# Fitting a nanobody to a DUF559 protein

A tryptophan in a surface loop is the landmark of this site, with a short strand and several acidic side chains nearby. It belongs to the target, a DUF559 domain-containing protein from *Desertihabitans brevis*, and the sequence here may represent just one domain. Every structure and binding change below is a computational prediction, with no experiment behind it.

Target sequence: METELRLQLLAWGFPEPRVNIWVHDDRGRFLARCDLVWEEFGVVAEYEGDHHRTDPVQWDEDISRADRLSDEHWSVVRVTVRQLRTQPAALRARFVRALTRGGWRP

Starting nanobody: QVQLVESGGGLVQAGGSLRLSCAASGFTTDDPIFRWYRQAPGKEREWVAAINWLSGTTYYADSVKGRFTISRDNAKNTVYLQMNSLKPEDTAVYYCNVRALPSRHTITVYWGQGTQVTVSA

Predicted structure:
């Protein structure tokens, strides 16, 4: 799942991210396990299955994780299979915005 | 275990210069990324500049490009932000941040306490 996203991002010319990264704060608090990370630009990407949006417990945890990452000034781009396959131009634009805000220049 | 201490802030007139320092201690990691952020009163913290410690590659926000320079001193484990042509809009608390990789699959985020920069008209 994240492999398809990673390959598409590379095909669009974005820099190569790190994969499967555990992010902590300076007090040892676990913040998130992130699918794709660009630490130089402060960006993470999370690949989501559509069923995560219908599970109330998983949805609450997703919101909490996003808040923890945002508090540490990570830009989070959440991606679904539908977005990747049916809205590629819009998805690409979201990554351009996140990475350039973090200092990336195409 | 890692600590970041900012210094060098102060009051300066518009058009002046300051150099901020971020001294890192207790630091061991692969491929650390140091970043400066700033937060003006009533505003959200915003990114200013970044440096990849190993490669020396630097990145700047558009609002400071050409005026600010980020650099490092490996021997002192210190990152600097040289701020030239300061404007009242640069008034903020400046924070040092590092995103360090203590292992292949772990990133740890550290923040300093901040240093105040005030630019008078």
């Amino acid at each position: 799942m994240e492999t398809e996203l990673r390959l598409q991002l590379l095909a669009w010319g974005f820099p190569e991210p790190r994969v499967n990264i555990w992010v902590h704060d300076d007090r040892g608090r676990f913040l998130a396990r992130c699918d794709l990370v660009w630490e130089e630009f402060g960006v993470v990407a999370e690949y989501e299955g559509d069923h995560h949006r219908t599970d109330p417990v998983q949805w609450d945890e997703d919101i909490s994780r996003a808040d923890r990452l945002s508090d540490e000034h990570w830009s989070v781009v959440r991606v679904t299979v539908r977005q990747l396959r049916t809205q590629p131009a819009a998805l690409r634009a979201r990554f351009v915005r996140a990475l350039t805000r973090g200092g990336w220049r195409p | 275990q890692v600590q970041l201490v900012e210094s060098g802030g102060g009051l300066v007139q518009a058009g002046g210069s300051l150099r901020l320092s971020c001294a890192a201690s207790g630091f061991t990691t692969d491929d650390p990324i140091f970043r400066w952020y700033r937060q003006a009163p009533g505003k959200e913290r915003e990114w200013v500049a970044a440096i990849n410690w190993l490669s020396g590659t630097t990145y700047y926000a558009d609002s400071v490009k050409g005026r600010f320079t980020i650099s490092r001193d490996n021997a002192k484990n210190t990152v600097y932000l040289q701020m030239n042509s300061l404007k009242p809009e640069d008034t903020a608390v400046y924070y040092c941040n590092v995103r360090a990789l203590p292992s292949r699959h772990t990133i740890t985020v550290y923040w300093g306490q901040g240093t105040q920069v005030t630019v008078s008209a």

Residues are numbered sequentially along each chain, without an antibody numbering scheme. At the start, the nanobody's CDR3 loop forms backbone hydrogen bonds with the target's Trp22, His24 and Asp26, while its side chains meet the landmark, Trp74. CDR1 and CDR2 face the target's Glu39 and Glu40. Each design is made from, and compared with, the parent sequence, meaning the best one so far.

## The acidic helix and the loop around Trp74

With Ile33→Thr in CDR1, predicted affinity is higher. The isoleucine lies against the target's Glu39 and Glu40, whereas the threonine touches only Glu40. A smaller, more polar side chain plausibly suits these charged neighbours better. The nanobody's Arg99 also gains contact with Glu39, and its His105 with the target's Trp22. Thr33 joins the parent sequence.

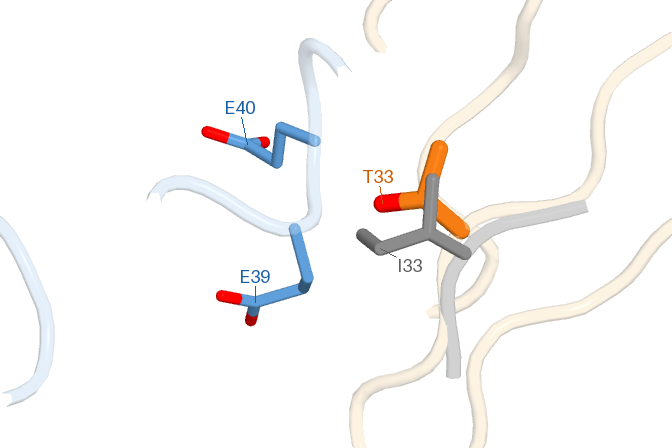
Ile33→Thr beside Glu39 and Glu40, with the old side chain in gray, the new one in orange and target residues in blue. The close-ups each come from a single predicted structure, whose polar contacts are dashed; the text counts only contacts that most of the models share.

The pair Asn52→Arg + Val109→Arg is predicted to bind much worse. In the parent sequence, Asn52 of CDR2 hydrogen-bonds to the target's Glu40, and Val109 of CDR3 rests on Trp74 while pairing its backbone with His24 and Asp26. The mutant cannot be placed reliably on the target. Arginine might seem a natural partner for an acidic surface, but it also needs room. Either mutation could be responsible, and neither is kept.

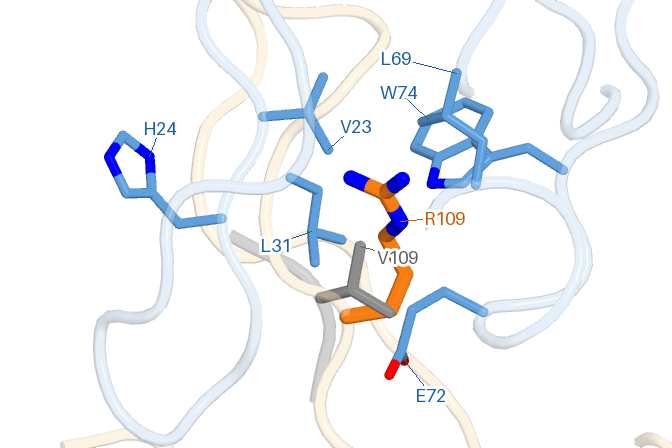
Val109→Arg, overlaid on the parent's pose, near the target's Val23, His24, Glu72 and Trp74.

Arg99→Pro in CDR3 is predicted to be severely damaging. The arginine touches the target's Glu39 and Trp74 and donates hydrogen bonds to the backbone of Glu72 and His73. Proline can make no such bonds and restricts the loop's backbone, which may be why no dependable binding arrangement emerges in this sequence. The parent sequence keeps Arg99.

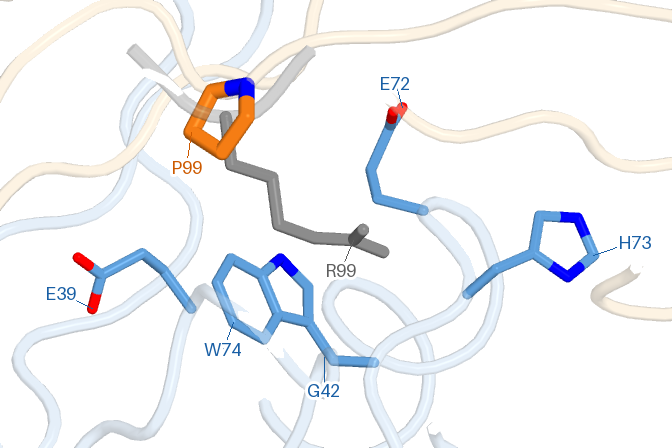
Arg99→Pro, overlaid on the parent's pose, with the target's Glu39, Gly42, Glu72, His73 and Trp74.

## The CDR2 loop

Leu54→Ile is predicted to be harmless, leaving binding about the same. Neither side chain makes a lasting contact with the target, so exchanging these similar hydrophobic residues probably changes little at the interface. Leu54 stays.

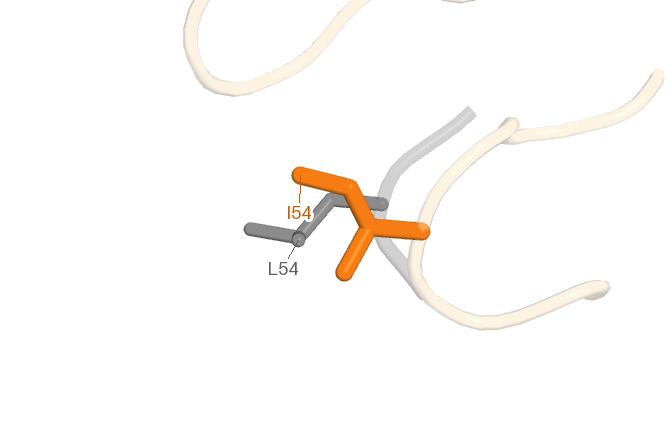
Leu54→Ile, with no target residue near enough to be drawn.

## CDR3 along the target's strand

Predicted binding is far weaker with Ile107→Trp. The isoleucine nestles against the target's Ile21 and Trp74, and its backbone hydrogen-bonds to Trp22 and His24. With tryptophan, the modelled complex becomes uncertain. The likely problem is bulk: a large ring in this hydrophobic recess could push the paired backbones apart. The mutation is discarded.

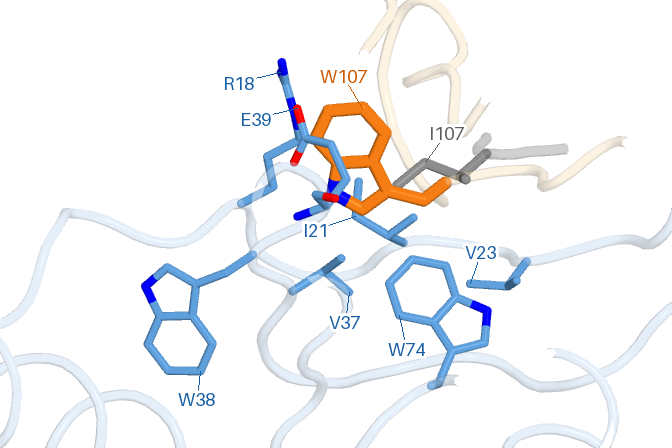
Ile107→Trp, overlaid on the parent's pose, among the target's Ile21, Val23, Val37, Glu39 and Trp74.

Next door, Thr106→Lys lowers predicted affinity. The threonine only grazes the target's Ile21, Trp22 and His24. The lysine lies against His24, and the nanobody's Ile107 gains contact with the target's Val37, so the contacts do not explain the loss. Perhaps the β-branched threonine better supports an extended backbone. It remains in the parent sequence.

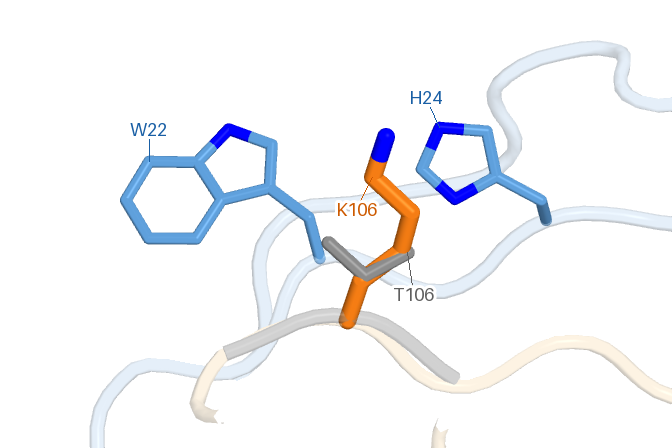
Thr106→Lys beside the target's Trp22 and His24.

The Leu101→Tyr design, also in CDR3, is predicted to bind much worse. Leucine leans on the target's Arg18 and Glu39, whose side chains offer nonpolar stems beneath their charged tips. The tyrosine version has no trustworthy placement from which to read new contacts, so the cause is unclear. Leu101 is retained.

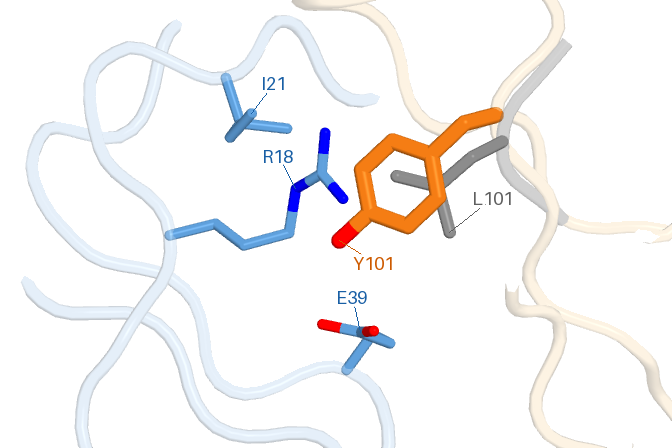
Leu101→Tyr near the target's Arg18, Ile21 and Glu39.

Thr108→Val is predicted to be advantageous. The threonine sits against the target's His24, while the valine only brushes His24, Asp25 and Asp26. Elsewhere, the nanobody's Ile107 gains contact with the target's Val23, and its Arg99 with Gly42. Valine has nearly the same shape, with a methyl replacing the hydroxyl, and strongly favors strand conformations. The benefit may therefore come from how CDR3 is held. Val108 is carried forward.

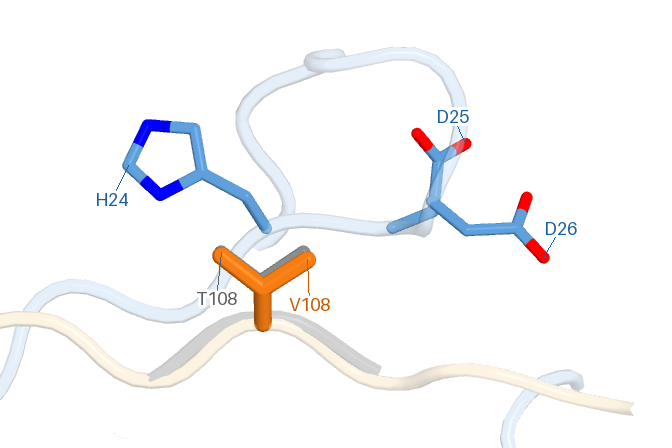
Thr108→Val alongside the target's His24, Asp25 and Asp26.

## Around Glu39 and Glu40

For Arg35→Pro + Ile107→Val, predicted affinity is much lower. Arg35 of CDR1 hydrogen-bonds to the backbone of the target's Glu40 and Gly102 and touches Phe41. Ile107 meets the target's Ile21, Val23 and Trp74. The double mutant finds no convincing position on the target. Proline removes the hydrogen-bond donors and may disturb the nanobody's fold, while valine would fill less of the recess. Their effects cannot be separated, and both are dropped.

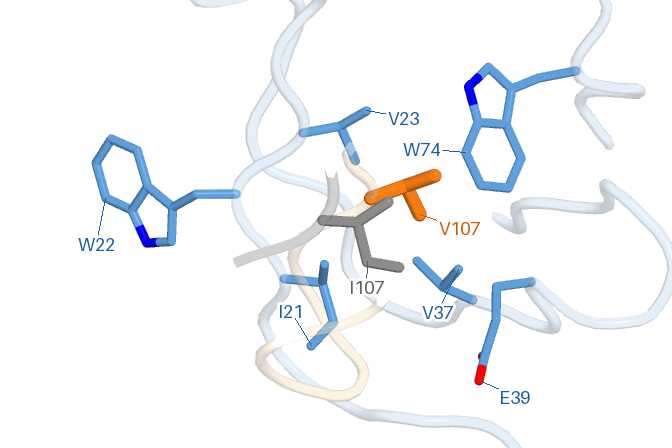
Ile107→Val, overlaid on the parent's pose, with the target's Ile21, Val23, Val37 and Trp74.

Tyr59→Ser + Arg99→Pro is predicted to bind far better. Tyr59 of CDR2 hydrogen-bonds to the target's Glu40 and lies against Glu40, Phe41 and Gly103, whereas serine just skims Gly103. Pro99 keeps the contact with Glu39 but gives up arginine's other partners. Meanwhile, the nanobody's Arg35 gains a hydrogen bond to the backbone of Glu39, its Ile107 trades Val23 for Val37, and its Val108 settles against Asp26. Its Trp47 loses contact with the target's Arg101, and its Leu101 with Glu39.

Removing two large side chains may let the nanobody seat itself differently. The same proline was predicted to be very harmful alongside Tyr59 and Thr108, so its effect appears to depend on the surrounding sequence. Ser59 is never tested alone, and neither mutation can take sole credit. Both enter the parent sequence.

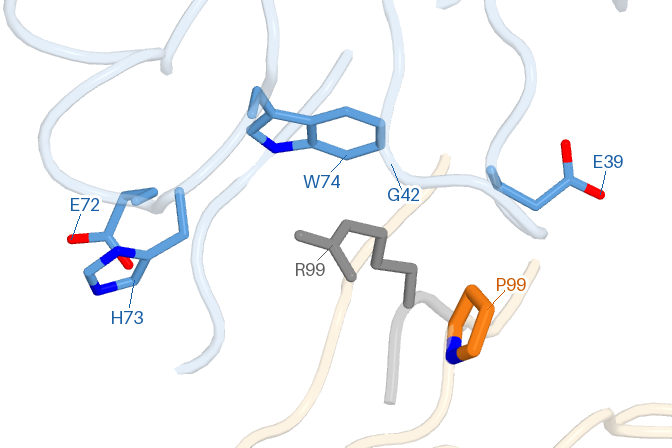
Arg99→Pro near the target's Glu39, Gly42, Glu72, His73 and Trp74.

Pro99→Ser makes predicted binding much weaker. Both residues touch the target's Glu39, so the contacts offer no explanation. Proline's ring may hold CDR3 in a shape that suits the present arrangement, which the more flexible serine would not enforce. Pro99 stays.

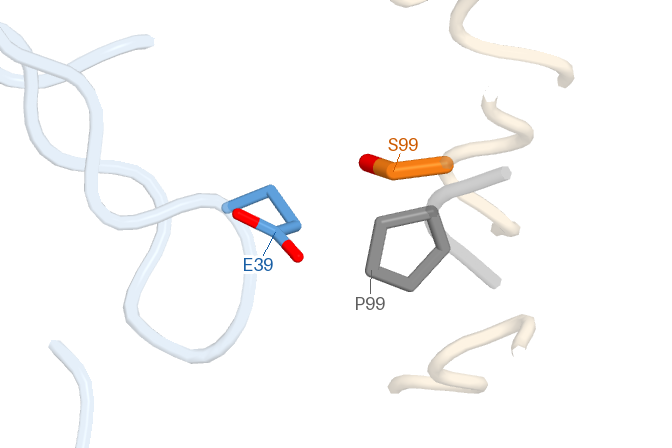
Pro99→Ser next to the target's Glu39.

Pro99→Tyr is predicted to be very harmful. Tyrosine keeps the contact with the target's Glu39 and reaches Trp74. The nanobody's Val109 regains backbone hydrogen bonds with His24 and Asp26, and its Trp111 hydrogen-bonds to Glu72. However, Arg35 loses its bond to the Glu39 backbone, Val108 leaves Asp26, and Trp111 loses a backbone hydrogen bond to Asp26. The interface seems to slip partway back toward its earlier, less favored arrangement. The parent sequence is unchanged.

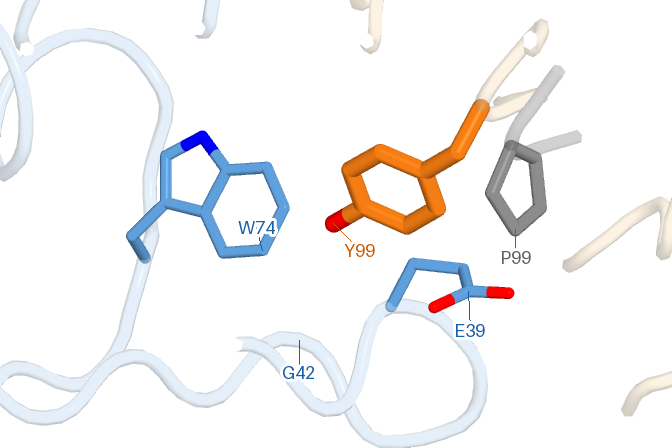
Pro99→Tyr with the target's Glu39, Gly42 and Trp74.

## CDR3 from Arg18 to Asp26

In the current parent sequence, Ile107→Trp is predicted to bind far worse. The isoleucine now touches the target's Ile21, Val37, Glu39 and Trp74, while still pairing with Trp22 and His24. Tryptophan again leaves the nanobody's placement unresolved. The same result in two backgrounds suggests that the recess is too tight for this ring, and Ile107 is kept.

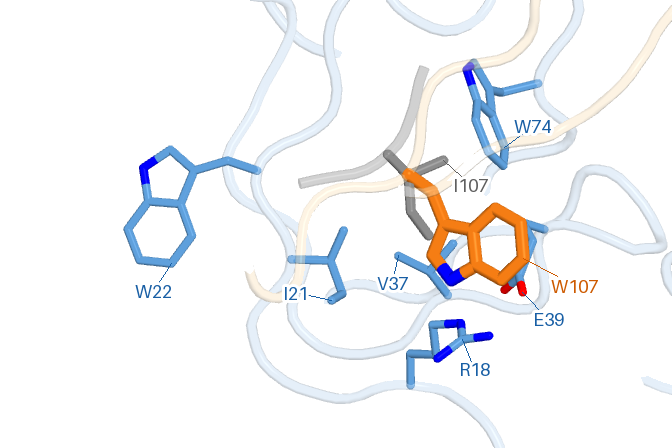
Ile107→Trp, overlaid on the parent's pose, amid the target's Ile21, Trp22, Val37, Glu39 and Trp74.

Leu101→Trp is predicted to be tolerated, with affinity essentially unchanged. Leucine here touches only the target's Arg18, while tryptophan also spreads onto Ile21 and Glu39. The nanobody's Ile107 shifts from Val37 to Val23. The extra contact brings no net gain, so Leu101 stays. Since this larger ring fits, size alone is unlikely to explain the earlier tyrosine result, though the parent sequence has changed in between.

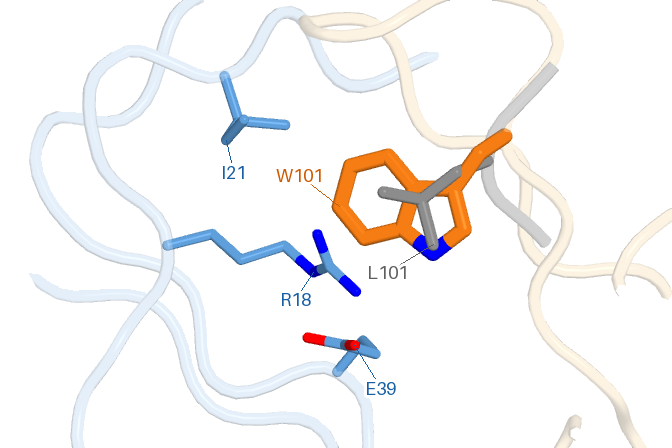
Leu101→Trp against the target's Arg18, Ile21 and Glu39.

With Val108→Thr, which restores the starting residue, predicted affinity is much lower. Both side chains touch the target's Asp26, but the backbone hydrogen bond from the nanobody's Trp111 to Asp26 disappears. This supports the inference that valine helps position the end of CDR3. Val108, now favored over threonine in two backgrounds, is retained.

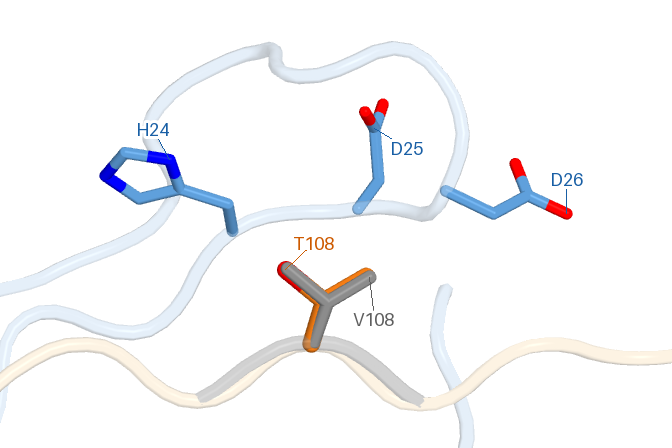
Val108→Thr beside the target's His24, Asp25 and Asp26.

The combination Pro99→Gly + Tyr110→Glu is predicted to be highly damaging. In the parent sequence, Pro99 meets the target's Glu39, and Tyr110 of CDR3 lies against Asp26. The mutant yields no reliable complex. Glycine could loosen the loop, and glutamate would bring a negative charge close to Asp26. Either or both may matter, and neither is adopted.

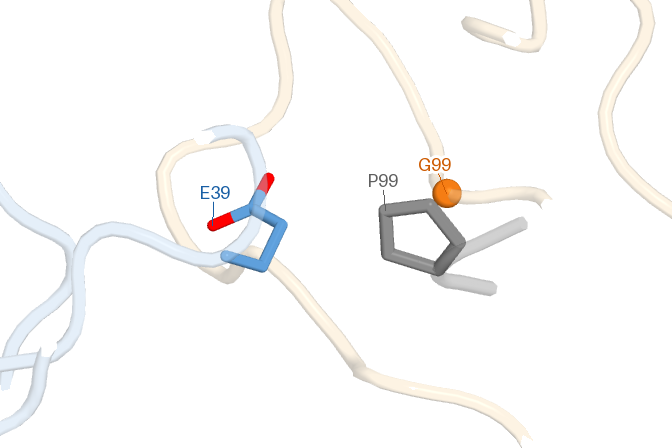
Pro99→Gly, overlaid on the parent's pose, near the target's Glu39.

## What this target wants from a binder

The best design carries Ile33→Thr + Tyr59→Ser + Arg99→Pro + Thr108→Val. It is predicted to bind far better than the starting nanobody, and its interface is modelled with confidence.

Final nanobody: QVQLVESGGGLVQAGGSLRLSCAASGFTTDDPTFRWYRQAPGKEREWVAAINWLSGTTSYADSVKGRFTISRDNAKNTVYLQMNSLKPEDTAVYYCNVPALPSRHTIVVYWGQGTQVTVSA

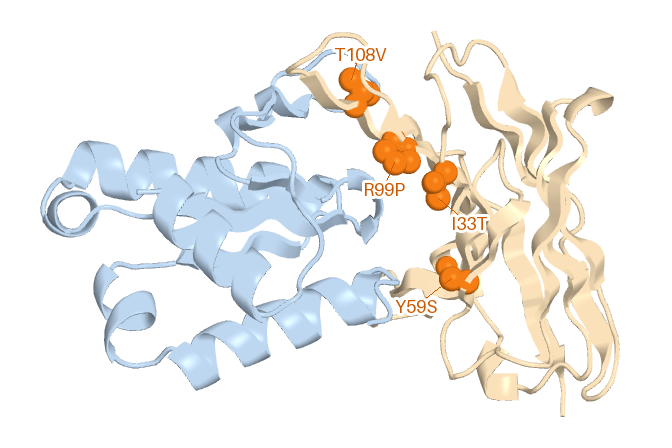
The final complex, with the target in pale blue, the nanobody in pale orange and side chains that differ from the start as orange spheres.

The predictions favor a CDR3 that pairs with the target's strand, using the backbones of His105 and Ile107 to bond with Trp22 and His24. They favor a medium-sized aliphatic side chain at nanobody position 107, where isoleucine fits against the target's Ile21, Val37 and Trp74, and valine over threonine at 108. The nanobody's Val109 covers Trp74, while its Tyr110 and Trp111 engage Asp26.

At the acidic helix, the favored design uses Arg35 to hydrogen-bond to the backbone of the target's Glu39 and Glu40, with a small polar threonine at position 33. Proline at 99 is favored in the company of Ser59 and Val108. The framework completes the interface, with Arg45 and Trp111 against the target's His73, and Trp47 against Gly102 and Gly103.

The predictions argue against tryptophan at nanobody position 107, lysine at 106, tyrosine at 101 in the background tested, and serine or tyrosine in place of Pro99. Isoleucine at 54 and tryptophan at 101 make little difference. Overall, they favor close fit and a suitably shaped CDR3 over larger side chains that simply touch more of the target.